# Nanobody mutants against a Caldilineaceae nucleotidyltransferase family protein

The target was a nucleotidyltransferase family protein from a Caldilineaceae bacterium.

Target sequence: MIQENAFAAVLDALNALEIPYMIVGSYASNYWGRPRMTHDADLVVELNASQATDPAQRLADEFHAPDFVIQEAAERGNHFNAIHLDTSFKIDFWLRKQTDYEEICFSRRVLGTMFERKVWLTSAEDIILSKLLWYKMSPVLDRQLQWDCLVDDGVNTTVVNKPKLLERIG

Starting nanobody, numbered sequentially rather than by an antibody scheme: QVQLVESGGGLVQAGGSLRLSCAASGFTFSSKLMYWYRQAPGKEREWVAAINKSGSKAEYADSVKGRFTISRDNAKNTVYLQMNSLKPEDTAVYYCYVYLPGSYWGQGTQVTVSA

Predicted structure:
């Protein structure tokens, strides 16, 4: 698909530059769960402001992601997006936060295969954990209801190590 | 050698229209994405619009979507910003921008929208 070619080009750039990253969000959920249509691409990346120029130059011919935008996001610990102008495909880059939780989740990223490439992804267990944190706004939900919501989001529970997930929840 | 020269700014009443132009030279214009940015007093520079090499596709900041149109004429090495339904919050210096190896900015053109 044309959108997948734009995403693959970004992943190729990150892999070639050896910038640490993991795929999160809908593409990660589709990888671990039942495939479904997705319009969003999300990455967590680890880069500092001095590393902004190389990815900007690799993407400059097709994407809106100039180096000063990347640099400012890295300095603030925020996020930026890269927009593939020919397709309007948007990839959100989230700068990894310096919290213990974010550091541990990033260290647990896994190598998988997407678009016929080796790519880094958040683990299935950490996808479930992040979705549970989102559902935490309803304190009356029990774990079975939260589990059912994650299945409706397409997470394949057969690949989830439940003891490992329960340990991560604490 | 790289030059970006904006024109067309001015004072306009709310609801009015302006068309900005940016004449580019010193690089292969048709091979580059082109951008408009703006900076209001006391605020950080913000992206407004971007256009692909051929001019066939454009993207806009949410705050201007539906009111502003970016276009380009590759024969004239010029990028345009048509600004309609202007609001006082559109008051800013508007900059033409290109990313070559390195960032290149025009001098800017002032747009002032009075209530």
């Amino acid at each position: 698909m044309i959108q997948e070619n734009a995403f693959a080009a970004v992943l190729d750039a990150l892999n070639a530059l050896e910038i640490p990253y993991m795929i999160v969000g809908s593409y990660a959920s589709n990888y671990w769960g039942r495939p479904r249509m997705t319009h969003d691409a999300d990455l967590v990346v680890e880069l500092n402001a001095s590393q902004a120029t190389d990815p900007a130059q690799r993407l400059a011919d097709e994407f809106h992601a100039p180096d000063f935008v990347i640099q400012e996001a890295a300095e603030r610990g925020n996020h930026f997006n890269a927009i593939h102008l020919d397709t309007s495909f948007k990839i959100d880059f989230w700068l990894r936060k310096q919290t213990d939780y974010e550091e541990i989740c990033f260290s647990r990223r896994v190598l998988g295969t997407m678009f016929e490439r080796k790519v880094w992804l958040t683990s299935a267990e950490d996808i479930i954990l992040s979705k549970l944190l989102w559902y935490k706004m309803s304190p009356v939900l029990d774990r079975q209801l939260q589990w059912d919501c994650l299945v409706d989001d397409g997470v394949n529970t057969t690949v989830v190590n439940k003891p490992k997930l329960l340990e991560r929840i604490g | 050698q790289v030059q970006l020269v904006e024109s067309g700014g001015g004072l306009v009443q709310a609801g009015g229209s302006l068309r900005l132009s940016c004449a580019a030279s010193g690089f292969t214009f048709s091979s580059k994405l082109m951008y408009w940015y703006r900076q209001a007093p006391g605020k950080e520079r913000e992206w407004v619009a971007a256009i692909n090499k051929s001019g066939s596709k454009a993207e806009y900041a949410d705050s201007v979507k539906g009111r502003f149109t970016i276009s380009r004429d590759n024969a004239k090495n010029t990028v345009y910003l048509q600004m309609n339904s202007l609001k006082p919050e559109d008051t800013a210096v508007y900059y033409c921008y290109v990313y070559l190896p390195g960032s290149y900015w025009g001098q800017g053109t002032q747009v002032t929208v009075s209530a």

Every structure and binding outcome described here was predicted by computation, not measured.

## 1. K32L

The starting nanobody served as the first reference. Its K32, in CDR1, formed a salt bridge with target D61. Relative to the reference, K32L was predicted to bind worse. Leucine made no stable contact with the target, and the lost charge pair was the likely cost.

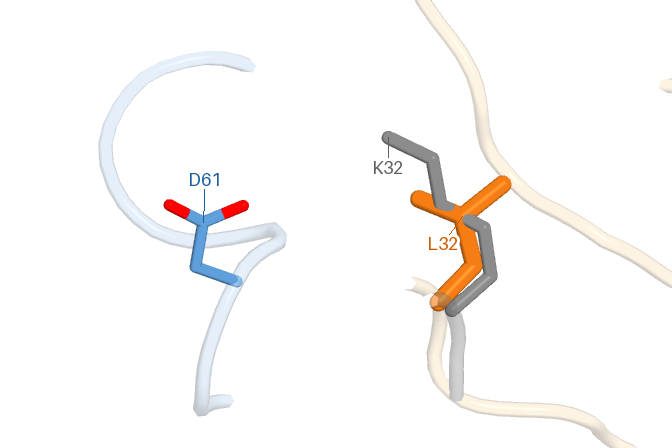
K32L beside target D61, with the old side chain in gray, the new one in orange and the target in blue. In every panel, a dashed line is a polar contact in that particular model; only those that persist from model to model count as bonds in the text.

## 2. E59D

E59D shortened a CDR2 side chain that lay against target I83, L85 and S88 and hydrogen-bonded to S88. The mutant's predicted binding paralleled that of the reference, and it was not kept. Aspartate only grazed I83 and L85, which suggested that the glutamate's contacts added little.

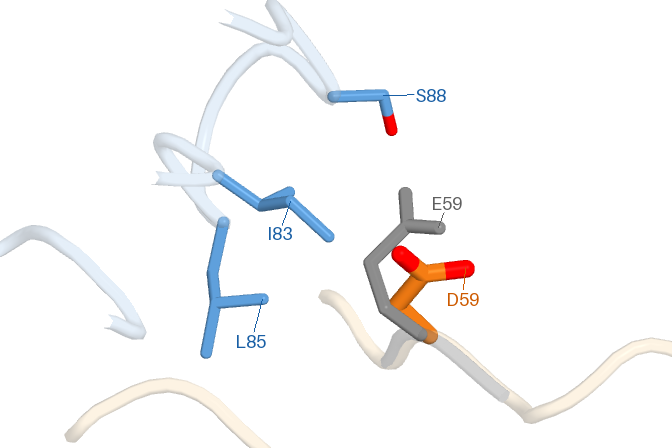
E59D with target I83, L85 and S88.

## 3. Y99W

In CDR3, Y99 packed against target A56, Q57, A60, P66 and D67 and hydrogen-bonded to D67. The Y99W form was predicted to perform on a par with the reference, which stayed unchanged. Tryptophan lost P66 and the hydrogen bond but still covered the other four residues, apparently enough to compensate.

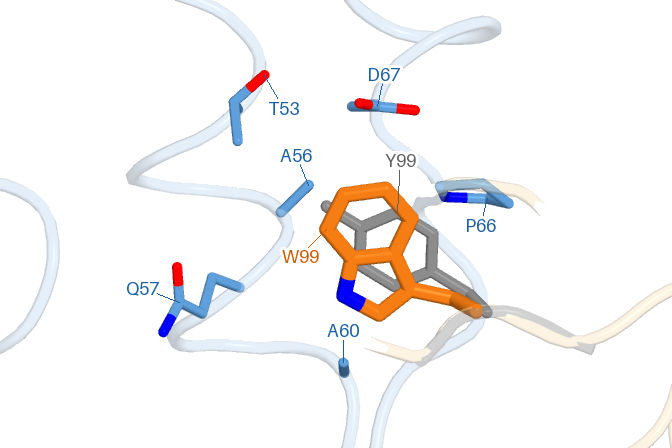
Y99W with target T53, A56, Q57, A60, P66 and D67.

## 4. K32Y

K32Y put an aromatic ring in place of the CDR1 lysine that paired with target D61. The mutation weakened predicted binding. Like leucine, tyrosine found no lasting partner on the target, so the position probably needed positive charge more than bulk.

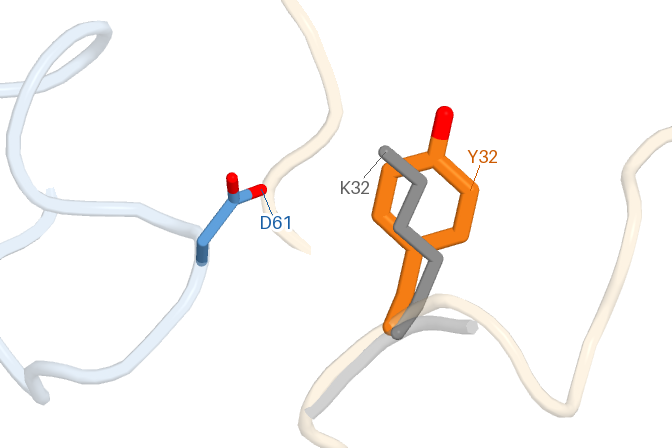
K32Y with target D61.

## 5. K53R

K53 in CDR2 rested against target D61, and K53R preserved its charge. Predicted affinity stayed about level, so the reference stood. Arginine formed a salt bridge with target E62, while binder E59 stopped packing against target S88. The new charge pair may have been worth no more than the packing given up.

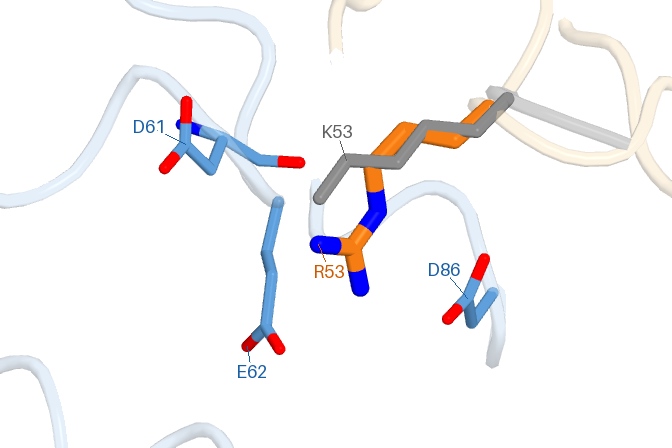
K53R with target D61, E62 and D86.

## 6. Y99I

Y99I placed a shorter, branched side chain where the CDR3 tyrosine had spanned target A56, Q57, A60, P66 and D67. The mutant was expected to bind worse than the reference.

Isoleucine reached only A60 and P66, and losing the rest of the patch probably hurt. Elsewhere, binder Y35 gained a hydrogen bond to the backbone of target F63, but binder Y37 lost its bond to target H64. Binder E59 also lost its packing against target S88, and binder E44 came near the like-charged target E72.

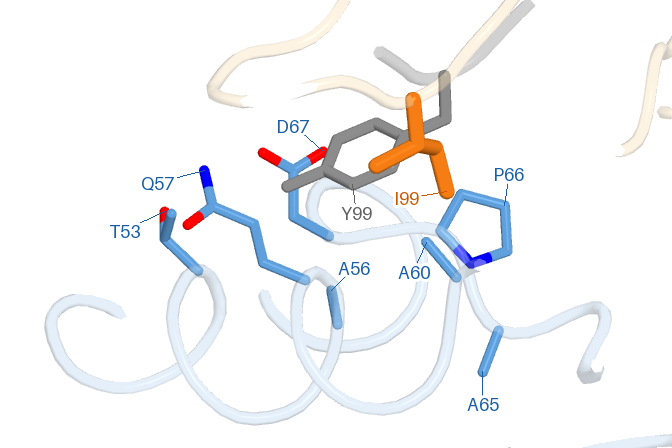
Y99I with target T53, A56, Q57, A60, A65, P66 and D67.

## 7. S103F

S103F enlarged a CDR3 serine that only brushed target D67 and F68. In the predictions, this mutant underperformed the reference by a wide margin. It could not be placed reliably on the target, so no contacts explained the result. The ring may have been too large for the space.

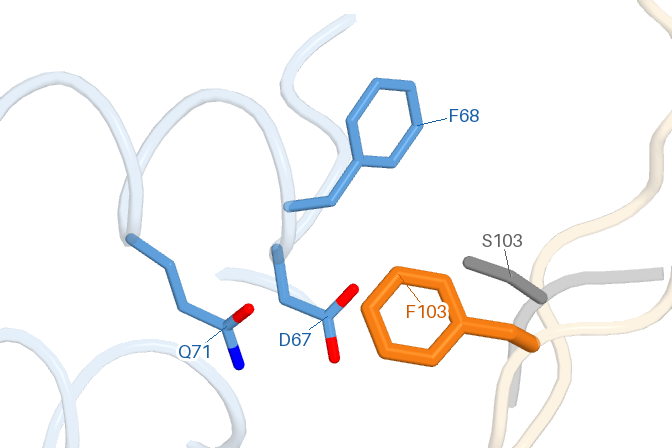
S103F with target D67, F68 and Q71.

## 8. Y97H

Y97 in CDR3 sat against target P66 and F68. The Y97H form was predicted to perform worse than the reference. Histidine kept F68 but lost P66, and binder E44 approached target E72, another acid. The smaller, more polar ring probably covered this nonpolar patch less well.

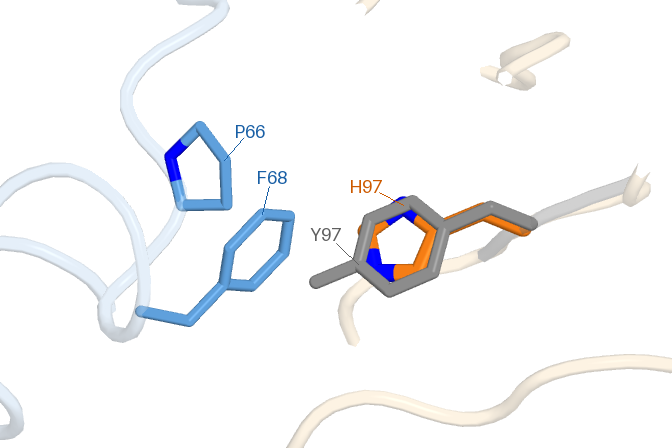
Y97H with target P66 and F68.

## 9. Y35L

Y35L removed a CDR1 ring that packed against target H64. The mutation sharply weakened predicted binding. Leucine still touched H64, but the hydrogen bonds from binder Y37 to target H64 and from binder Y99 to target D67 disappeared. Binder E44 again neared target E72. These scattered changes suggested that the tyrosine helped seat the whole interface.

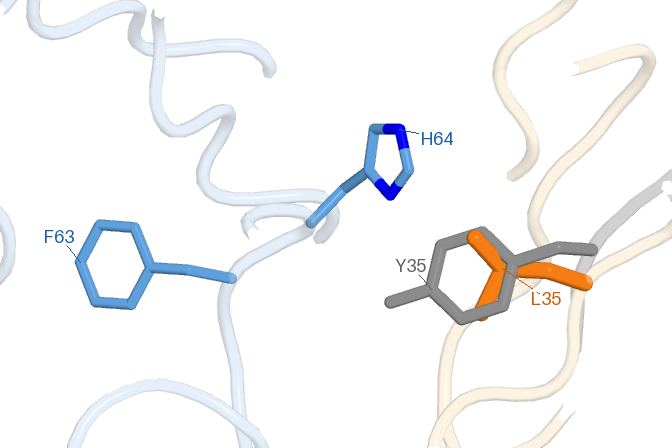
Y35L with target F63 and H64.

## 10. Y99R

Y99R introduced a positive charge where the CDR3 tyrosine contacted target A56, Q57, A60, P66 and D67. The result was a large loss of predicted affinity. No trustworthy arrangement of the complex emerged, leaving the cause uncertain. Despite the acidic D67 nearby, a long charged side chain may have suited the alanines and proline poorly.

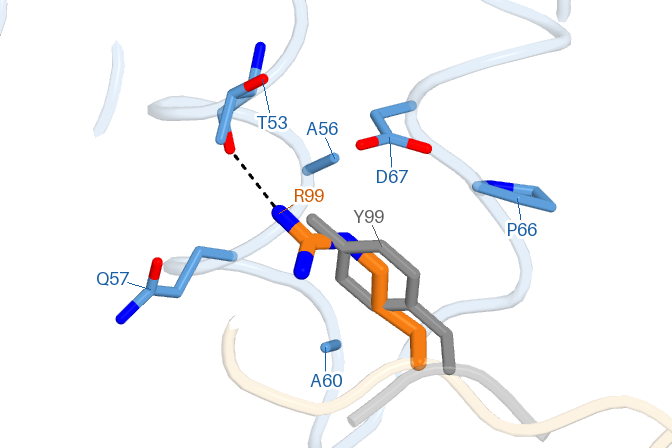
Y99R with target T53, A56, Q57, A60, P66 and D67.

## 11. P101T

P101 in CDR3 made only glancing contact with target Q57. Relative to the reference, P101T was predicted to bind better, and it became the new reference. The backbone of T101 hydrogen-bonded to Q57. Replacing proline frees a backbone NH and loosens the loop, either of which could have allowed that bond.

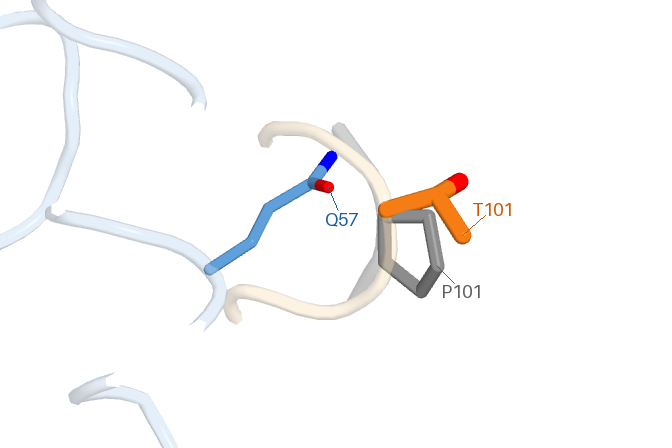
P101T with target Q57.

## 12. N52I

N52I made a CDR2 position nonpolar where asparagine had touched target L85 and hydrogen-bonded to target D86. The mutant's computed binding fell far short of the P101T reference. Its position on the target was too uncertain to interpret. Isoleucine's side chain cannot hydrogen-bond, so it plausibly deprived D86 of a needed partner.

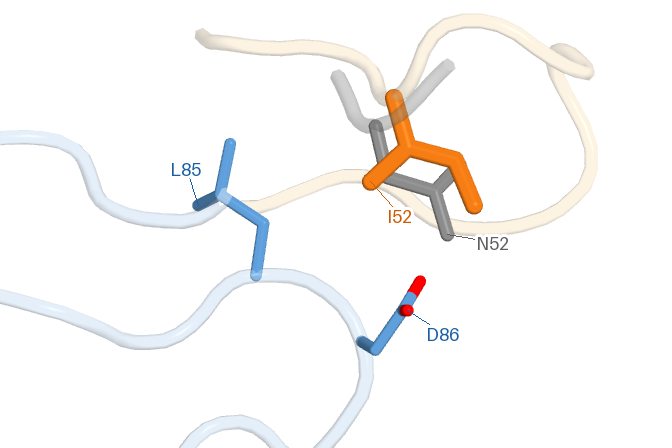
N52I with target L85 and D86.

## 13. Y99Q

Y99Q substituted a flexible amide for the CDR3 ring, which still lay on target A56, Q57, A60, P66 and D67 and hydrogen-bonded to D67. This form was predicted to perform better than the reference, and P101T+Y99Q was carried forward.

Glutamine packed against A56, A60 and D67 and hydrogen-bonded to both the backbone and side chain of D67. Binder S103 gained a backbone hydrogen bond to D67, and binder Y35 bonded to the backbone of target F63. Binder T101 traded its bond to Q57 for packing.

Tyrosine, tryptophan and glutamine were all uncharged and reached A56, A60 and D67, which seemed to be what the site required. Glutamine's advantage probably came from the added hydrogen bonds, although it was tried only alongside P101T.

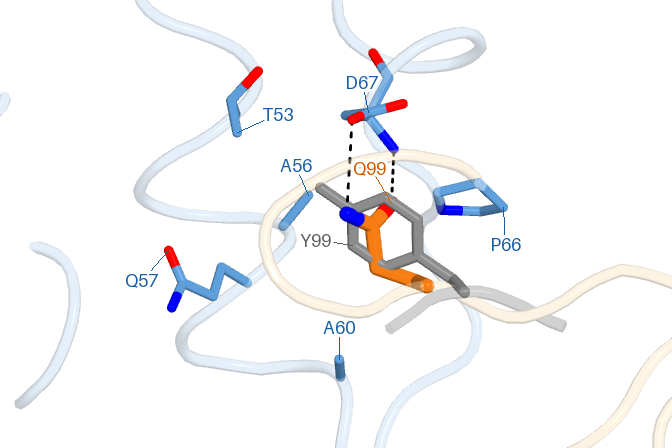
Y99Q with target T53, A56, Q57, A60, P66 and D67.

## 14. T101A

T101A trimmed the CDR3 threonine that now leaned on target Q57. The mutation had essentially no effect on predicted binding, and threonine was retained. Alanine only skimmed target T53, Q57 and D67. The earlier gain at this position may therefore have come mostly from removing proline.

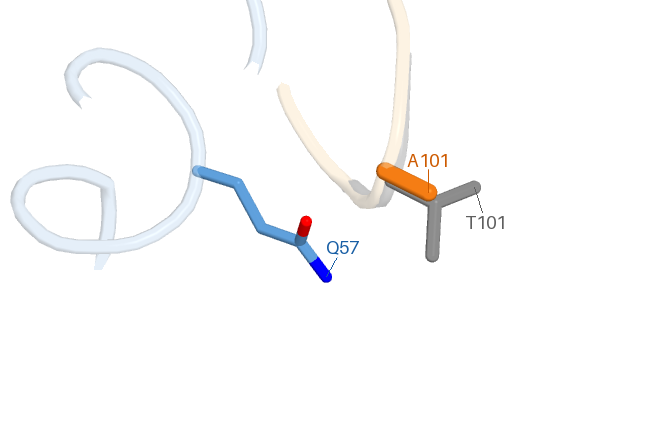
T101A with target Q57.

## 15. A50I

A50I enlarged a CDR2 alanine that scarcely reached target H64 and L85. It brought a gain in predicted affinity and was kept. Isoleucine packed against both residues, probably filling space that alanine had left open. Binder Y35 gained contact with target P66 but lost its bond to the backbone of target F63, and binder K57 no longer packed against target D86.

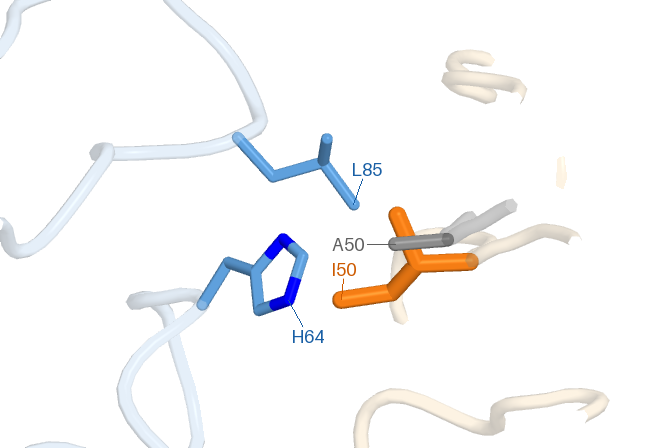
A50I with target H64 and L85.

## Final design

The best design was A50I+Y99Q+P101T. It was predicted to bind far better than the starting nanobody, and its interface was modelled with confidence.

Final sequence: QVQLVESGGGLVQAGGSLRLSCAASGFTFSSKLMYWYRQAPGKEREWVAIINKSGSKAEYADSVKGRFTISRDNAKNTVYLQMNSLKPEDTAVYYCYVQLTGSYWGQGTQVTVSA

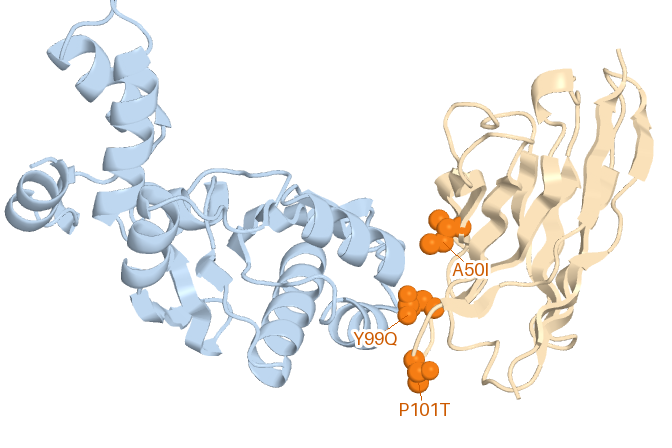
The final complex, with the target in pale blue, the binder in pale orange and the side chains changed by A50I+Y99Q+P101T as orange spheres.

## What the target wanted from a binder

The predictions favored aromatic and nonpolar cover over target H64, P66, F68 and L85. Binder Y35 and Y97 did better than smaller replacements, and isoleucine at 50 did better than alanine. Binder L33, Y37, W47 and W105 also lined this surface but were never mutated.

They also favored a polar partner for each of three target acids: a positive charge at binder 32 for D61, asparagine at 52 for D86, and glutamine at 99, supported by S103, for D67. Binder 101 accepted threonine or alanine, while conservative changes at 53 and 59 made little difference.

On these predictions, the binder residues to avoid were uncharged ones at 32, leucine at 35, isoleucine at 52, histidine at 97, isoleucine or arginine at 99, proline at 101 and a bulky ring at 103.